# Fitting a minibinder to a bacterial thioesterase

A binding site built largely from β-strands poses two chemical problems. Exposed backbone groups need well-aligned hydrogen-bond partners, while the surrounding oily, polar and charged side chains each need suitable company. Here a 93-residue minibinder faces such a site on a bacterial thioesterase.

Target sequence: MAQLSALPLYSQQTIPVDYLDAMGHMNVRWYMALFDNATWRFFEAVGLDGGYFQRCHAGGFALKQFIHYWNEVQAGHTVSVRTRVVGRSDRRFHFMHFLINETTGQVAAGLESLGTHADLRLRKSSPLPPEIAERLDAHLQRDSGLDWEAPVCGVISV

Starting binder: GERFFFIEVEIAENVTREEVDEIMEEFNKFADEEDDDDFSILFEFSGNFNGDDYSSLIVTIVDYDGHLNDSLLEFIEALQKDFGFSVSFWADS

Co-folded model of the target and the binder:
Amino acid sequence: MAQLSALPLYSQQTIPVDYLDAMGHMNVRWYMALFDNATWRFFEAVGLDGGYFQRCHAGGFALKQFIHYWNEVQAGHTVSVRTRVVGRSDRRFHFMHFLINETTGQVAAGLESLGTHADLRLRKSSPLPPEIAERLDAHLQRDSGLDWEAPVCGVISV
Amino acid sequence: GERFFFIEVEIAENVTREEVDEIMEEFNKFADEEDDDDFSILFEFSGNFNGDDYSSLIVTIVDYDGHLNDSLLEFIEALQKDFGFSVSFWADS
Repeated sequence: MAQLSALPLYSQQTIPVDYLDAMGHMNVRWYMALFDNATWRFFEAVGLDGGYFQRCHAGGFALKQFIHYWNEVQAGHTVSVRTRVVGRSDRRFHFMHFLINETTGQVAAGLESLGTHADLRLRKSSPLPPEIAERLDAHLQRDSGLDWEAPVCGVISV
Repeated sequence: GERFFFIEVEIAENVTREEVDEIMEEFNKFADEEDDDDFSILFEFSGNFNGDDYSSLIVTIVDYDGHLNDSLLEFIEALQKDFGFSVSFWADS
């Protein structure tokens, strides 16, 4: 918990009763939805925003993802998503989101994701623009200085 | 359109945890050999934190624009023969 506070926060939400399943816990579908919202905020932070995508006819696409569900979440809990950059190539970016239950102090879930930048006119992956790559590198440099290892699954790499 | 493939591997009944790791490695190799910006793979351990005792791996594949139809099906059928897991296919057009 305290170790994660060094990572950028990209979303925070108090969970409404509407998110609960029949068993009284947050439905699994909402874990990914919370991560998707954080992914857009992370993209905006590195310059992969909607304006860029439209102007440059570009996209960001998931290639591989690995999600763990560690702890249940209840209505009224406040959760946040923080994100660690793990690595990148000329066109791919590897990052991990953590869903943190601020109410209980537990980490509720983790999403490891590998994505690629793509040219939508060519319909193929394409290199990241230098300014976006530099922003990803800044996040990577900060995150690589942490004294803990990202809990990666071992089958995802750039 | 996109095509969705839902592959569920029930660890406790059908496949050992070590075999699940082998299955994920095979999907990763397939993705790398297919040079693949054309699809995505999501691995999730389907939670039974709602009180069920099942533990399973769910693999969801989105085949962008149907580029992988024949090779993906052959790959899945070979794995299914080797490991005996259940597979569901879903097309979205």

All structures and binding changes are computed, not measured. Each mutant carries replacements in the binder and is compared with the parent, the best design so far.

At the start, the binder's second strand pairs with the target strand spanning L63 to I67, with its first helix and nearby loops alongside.

## D36E, T60E and D65N

Q: Do D36E, T60E and D65N help or hurt?

A: They help predicted binding, and this mutant becomes the parent. Binder loop residue D36 only grazes target L63, whereas the longer E36 forms a salt bridge with target R92. Binder position 60, in the third strand, has no stable contact either way. In a loop, D65N trades a salt bridge with target R123 for a hydrogen bond, and binder D37 loses a hydrogen bond to target S125. The new bridge may explain the gain, but no replacement is isolated.

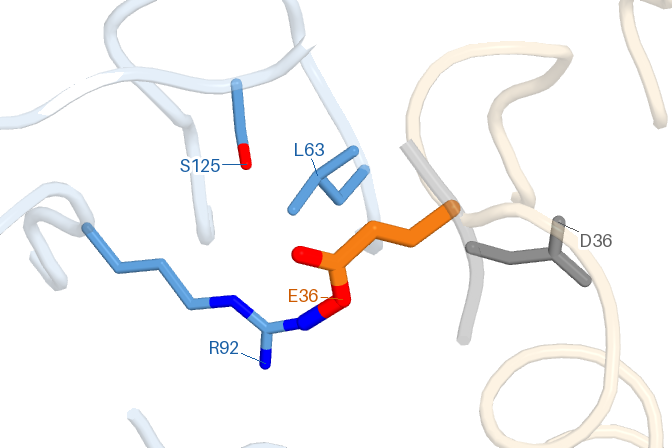
D36E near target L63, R92 and S125, with the old side chain gray, the new one orange and target residues blue. Here and below, any dashes link polar atoms that lie close in one sampled model; the text goes by what most predictions agree on, which may be fewer bonds.

## N28S

Q: Is N28S better than the parent, worse, or the same?

A: Better, by prediction, and it is kept. In the binder's first helix, both side chains hydrogen-bond to target K64 and the backbone of target V155, although packing against K64 drops away. Serine may supply the same bonds with less crowding.

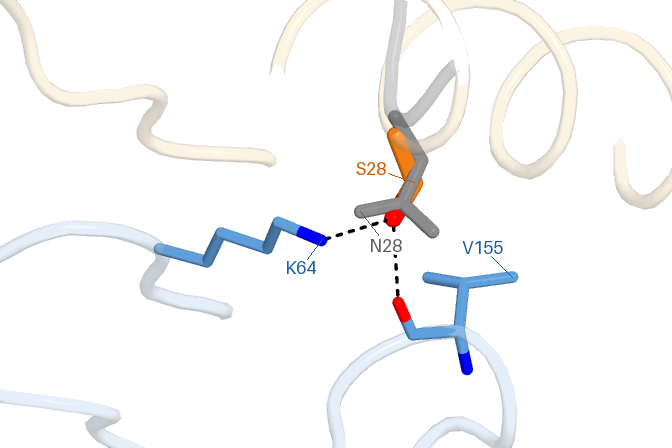
N28S beside target K64 and V155.

## L42T and E44P

Q: Should L42T with E44P be avoided?

A: Yes, predicted binding drops sharply, and the parent stays. In the binder's pairing strand, L42 lies against target M32, Q65, F66 and I67, and binder E44 against target I67. The mutant cannot be placed reliably, so its contacts are unknown. Proline could distort the strand, and threonine offers less oily surface.

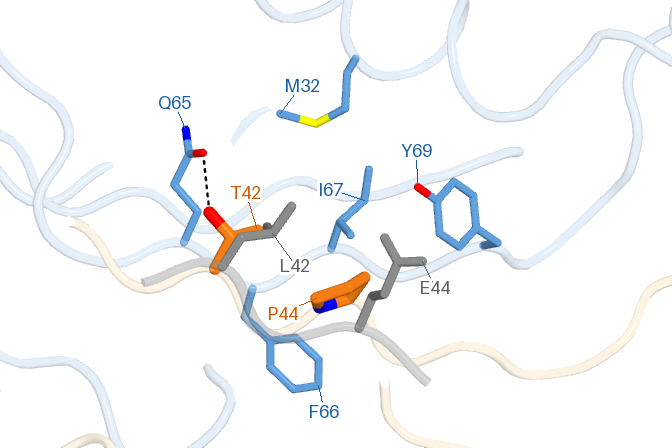
L42T and E44P with target M32, Q65, F66, I67 and Y69.

## D32Q

Q: Would D32Q strengthen the binder's grip?

A: No, it weakens the modelled grip and is dropped. Binder helix residue D32 forms a salt bridge with target K64, which neutral glutamine merely brushes. The charge seems to matter, since a new bridge from binder D37 to target R92 does not compensate.

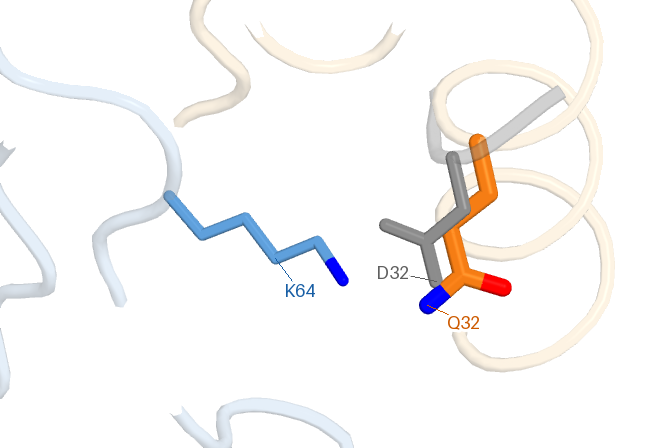
D32Q beside target K64.

## F49S

Q: Could F49S boost affinity?

A: No, expected affinity falls, so F49 stays. This binder loop ring rests on target Y69 and E72, while serine only skims target W70. Lost aromatic packing is the likely cost, even though binder D37 again gains a bridge to target R92.

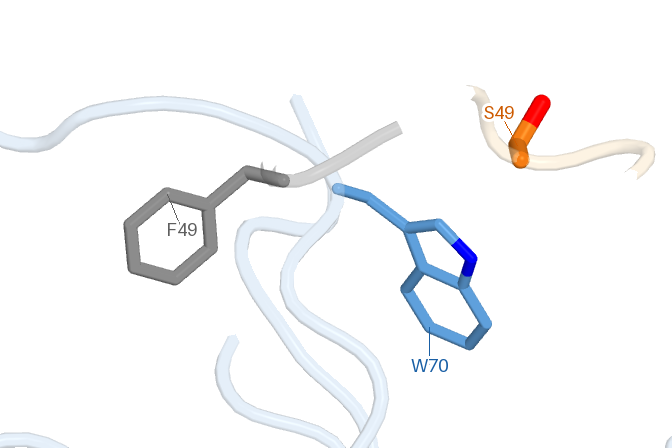
F49S near target W70, with the old binder laid onto the new pose.

## Y64V

Q: Does Y64V help or hurt?

A: It hurts predicted binding and is discarded. Binder loop residue Y64 leans on target F61 and hydrogen-bonds to the backbone of target A62. Valine holds neither contact, probably because it lacks tyrosine's reach and hydroxyl.

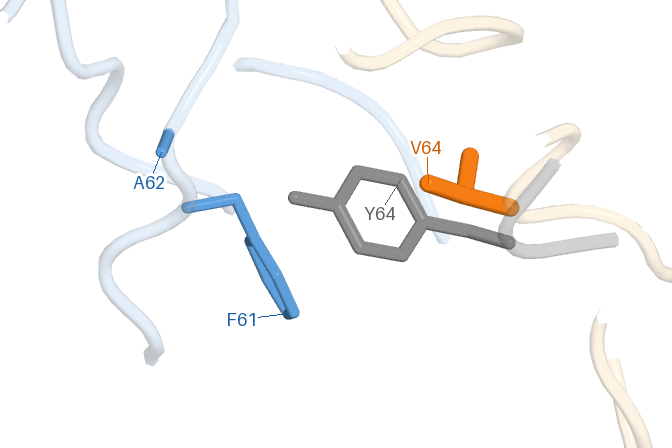
Y64V with target F61 and A62.

## S40L

Q: Is S40L better, worse, or the same for binding?

A: Better in the model, and it carries forward. Serine in the binder's pairing strand touches target A62 and L63, and leucine extends that coverage to target K64 and Q65. The larger side chain plausibly buries more surface, since even polar residues have hydrocarbon portions. Binder F49 also gains packing against target Y31 and N71.

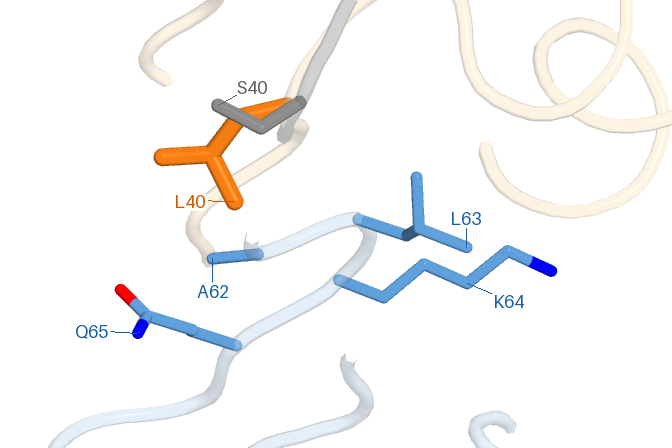
S40L along target A62, L63, K64 and Q65.

## A31R, I41S and L42H

Q: Should the combination of A31R, I41S and L42H be avoided?

A: Yes, computed binding falls steeply, and the parent stands. Binder helix residue A31 grazes target K64, binder I41 pairs its backbone with target L63 and Q65, and binder L42 contacts target M32, Q65 and I67. No trustworthy arrangement emerges for the mutant. Arginine might repel the lysine, or two polar replacements might unsettle the strand.

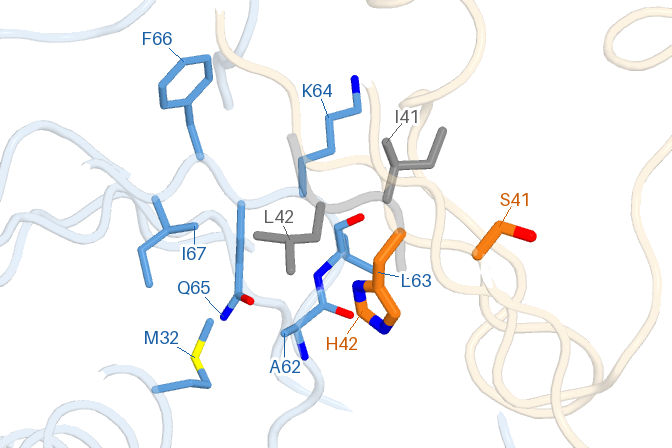
I41S and L42H laid onto the earlier pose, near target M32 and A62 through I67.

## L40Y, F43H and Y64K

Q: Would L40Y, F43H and Y64K strengthen the grip?

A: No, the predicted grip is far weaker, and none is kept. In the parent, L40 covers target A62 through Q65, and binder Y64 meets target F61 and A62. Binder F43 pairs its backbone with target Q65 and I67 while touching target F66 and V155. The mutant's placement is uncertain, so contacts cannot show which replacement is responsible.

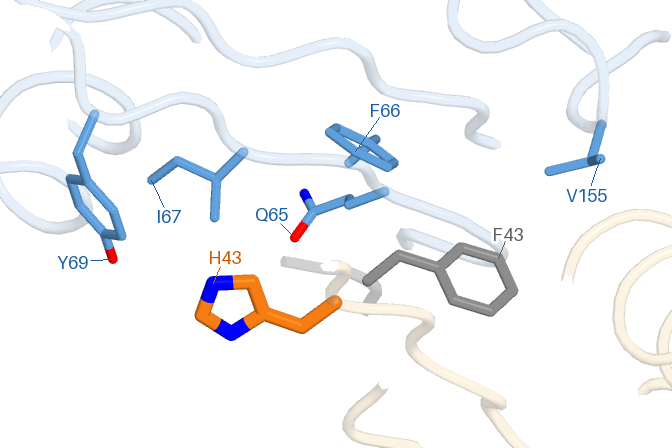
F43H laid onto the earlier pose, near target Q65, F66, I67, Y69 and V155.

## F43D and F45H

Q: Could F43D with F45H boost affinity?

A: No, expected affinity falls greatly, and both phenylalanines stay. These binder strand residues rest against target F66. The mutant has no dependable pose, but charged or polar groups are probably poor partners for that oily ring.

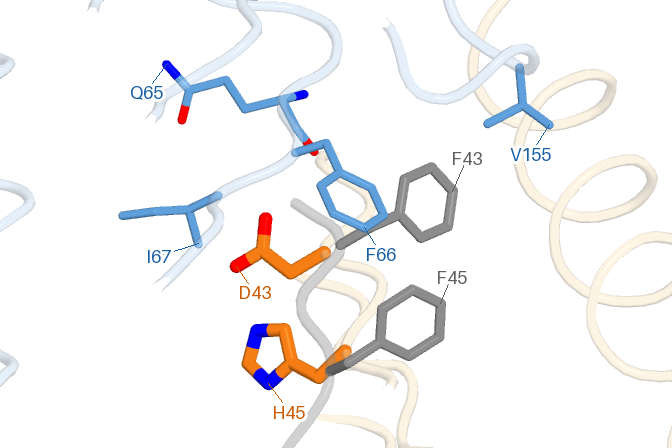
F43D and F45H laid onto the earlier pose, near target Q65, F66, I67 and V155.

## E25Q and D37M

Q: Do E25Q and D37M help or hurt?

A: They help predicted binding, and both join the parent. Binder helix position 25 goes from grazing target V155 to settling against it. Binder loop residue D37 touches target L63, hydrogen-bonds to target S125 and bridges to target R92. Methionine instead nestles among target F61, A118, R123, K124 and S125, which may suit a flexible nonpolar chain. Binder E36 picks up a hydrogen bond to target S125, while binder E44 loses one to target Y69. Either replacement could drive the gain.

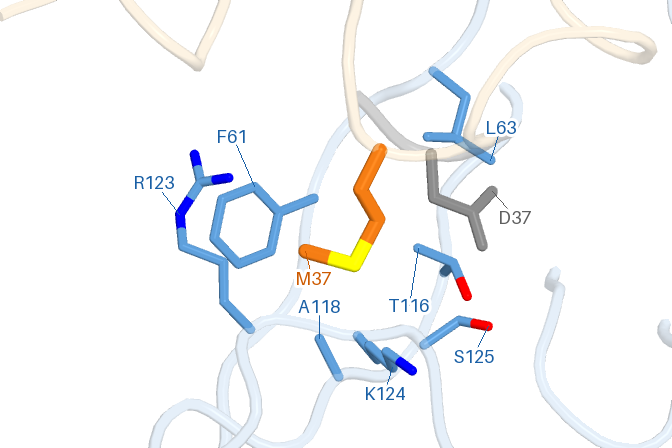
D37M among target F61, L63, T116, A118 and R123 through S125.

## L42M, G47P and V62E

Q: Is the mutant with L42M, G47P and V62E better, worse, or the same?

A: Better, as computed, and it becomes the parent. Binder position 42 keeps target Q65 but loses target M32, F66 and I67. Binder positions 47 (loop) and 62 (third strand) have no lasting target contact before or after.

Elsewhere, binder M37 reaches target T116, binder N48 meets target Y69, and binder F49 pairs its backbone with that tyrosine. Binder F43 loses target V155, and binder N65 its hydrogen bond to target R123. Proline may shape the loop favorably, though its effect is not isolated.

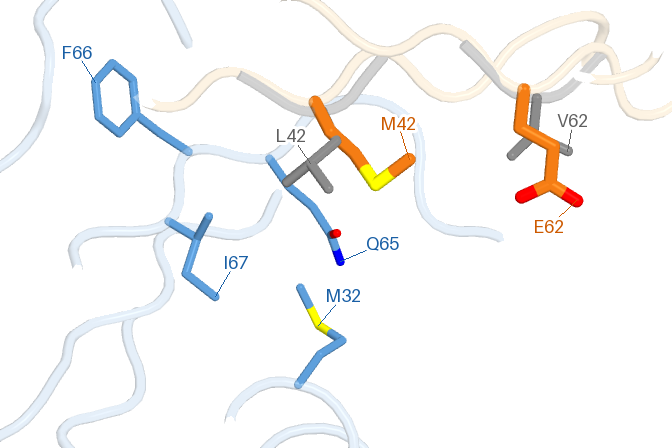
L42M and V62E with target M32, Q65, F66 and I67.

## E36D, D38A and F43Q

Q: Should the set of E36D, D38A and F43Q be avoided?

A: Yes, modelled binding drops heavily, and the parent remains. Binder position 36 keeps its contacts, and loop position 38, previously unengaged, just brushes target A62 and L63. Binder position 43 loses its backbone pairing and target F66, instead touching target I67 and hydrogen-bonding to target Y69. Binder F39 gains packing, but binder M37 loses target F61. Disturbed strand pairing is a plausible cause.

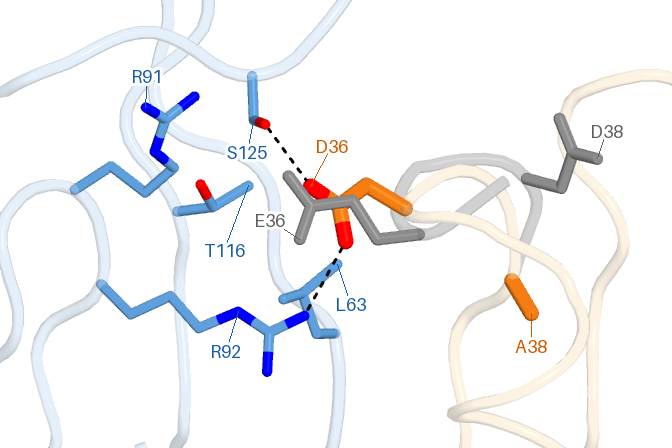
E36D and D38A with target L63, R91, R92, T116 and S125.

## I41F

Q: Would I41F strengthen the grip?

A: No, it weakens the predicted grip, so I41 stays. The binder strand keeps its backbone bonds to target L63 and Q65, though binder S28 loses packing against target V155. The contacts explain little here; the bulkier ring may shift the helix.

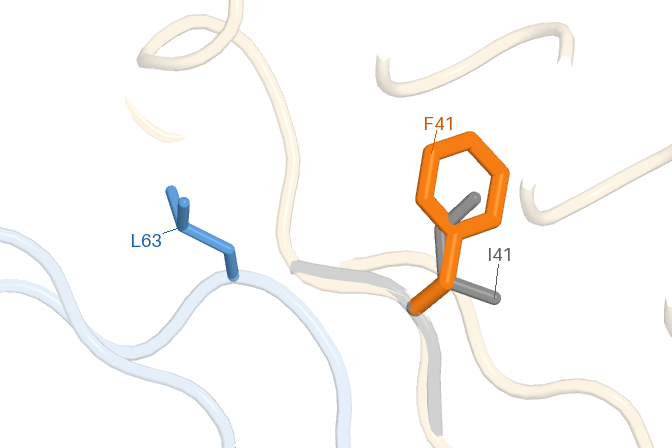
I41F beside target L63.

## E36D, F39V and F43Q

Q: Could E36D, F39V and F43Q boost affinity?

A: No, computed affinity is far lower, and the mutant is discarded. The binder shifts, and its position 36 loses target R92 and S125. Binder strand position 39 goes from a glancing contact to resting on target A62, while binder Q43 again turns to target I67 and Y69. Binder L40 and M42 gain backbone bonds to the target strand, suggesting that the pairing has slipped out of register.

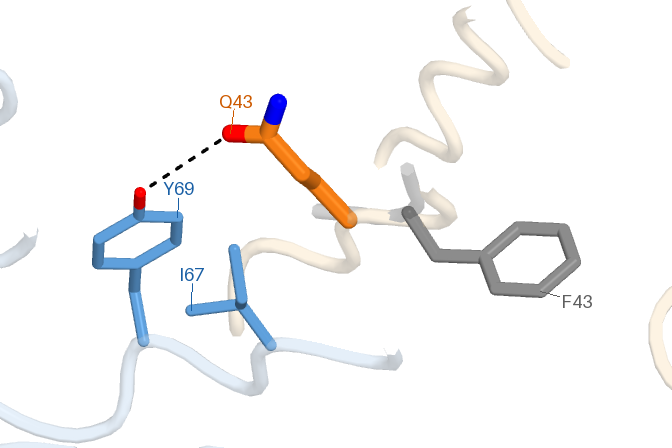
F43Q near target I67 and Y69, with the old binder laid onto the new pose.

## F39V

Q: Does F39V alone help or hurt?

A: It hurts predicted binding and is not kept. Both side chains only skim target A62 and L63, so direct contacts do not explain the loss. The effect may be indirect, as binder S28 loses packing against target K64 and V155, and binder E36 against target S125.

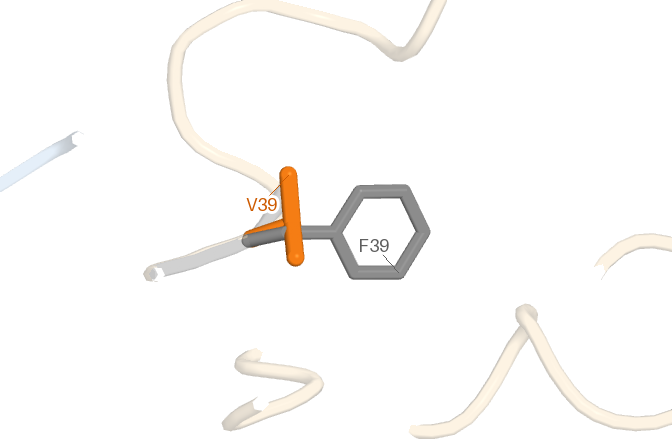
F39V, with no target residue close enough to be drawn.

## The resulting design

The best design carries E25Q, N28S, D36E, D37M, S40L, L42M, G47P, T60E, V62E and D65N, and is predicted to bind far better than the start.

Final binder: GERFFFIEVEIAENVTREEVDEIMQEFSKFADEEDEMDFLIMFEFSPNFNGDDYSSLIVEIEDYNGHLNDSLLEFIEALQKDFGFSVSFWADS

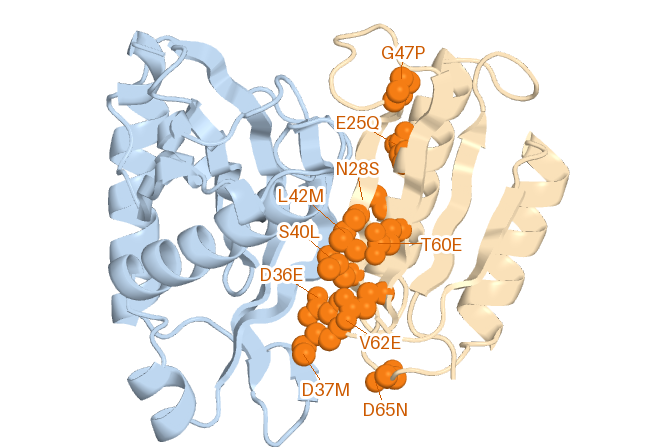
The final complex, with the target pale blue, the binder pale orange and side chains that differ from the start as orange spheres.

## What this target wants

The predictions favor a binder strand whose positions 41 and 43 pair with the backbone of target L63, Q65 and I67. Along that binder strand, they favor leucine at 40, isoleucine at 41 and phenylalanine at 39, with phenylalanines at 43 and 45 against target F66.

In the binder's loops, they favor aromatic rings at 49 and 64, facing target Y69 and F61 respectively. In its helix, a small hydrogen-bonding side chain at 28 and an acid at 32 suit target K64. Binder E36 near target R92 and binder M37 near target F61 also appear useful, though each arrives with other replacements.

The predictions argue against shrinking those loop rings, neutralizing binder position 32 or enlarging 41 to phenylalanine. Every large predicted loss includes a polar replacement at binder position 42 or 43. Those mutants all carry other changes too, but keeping both positions nonpolar is the safer choice.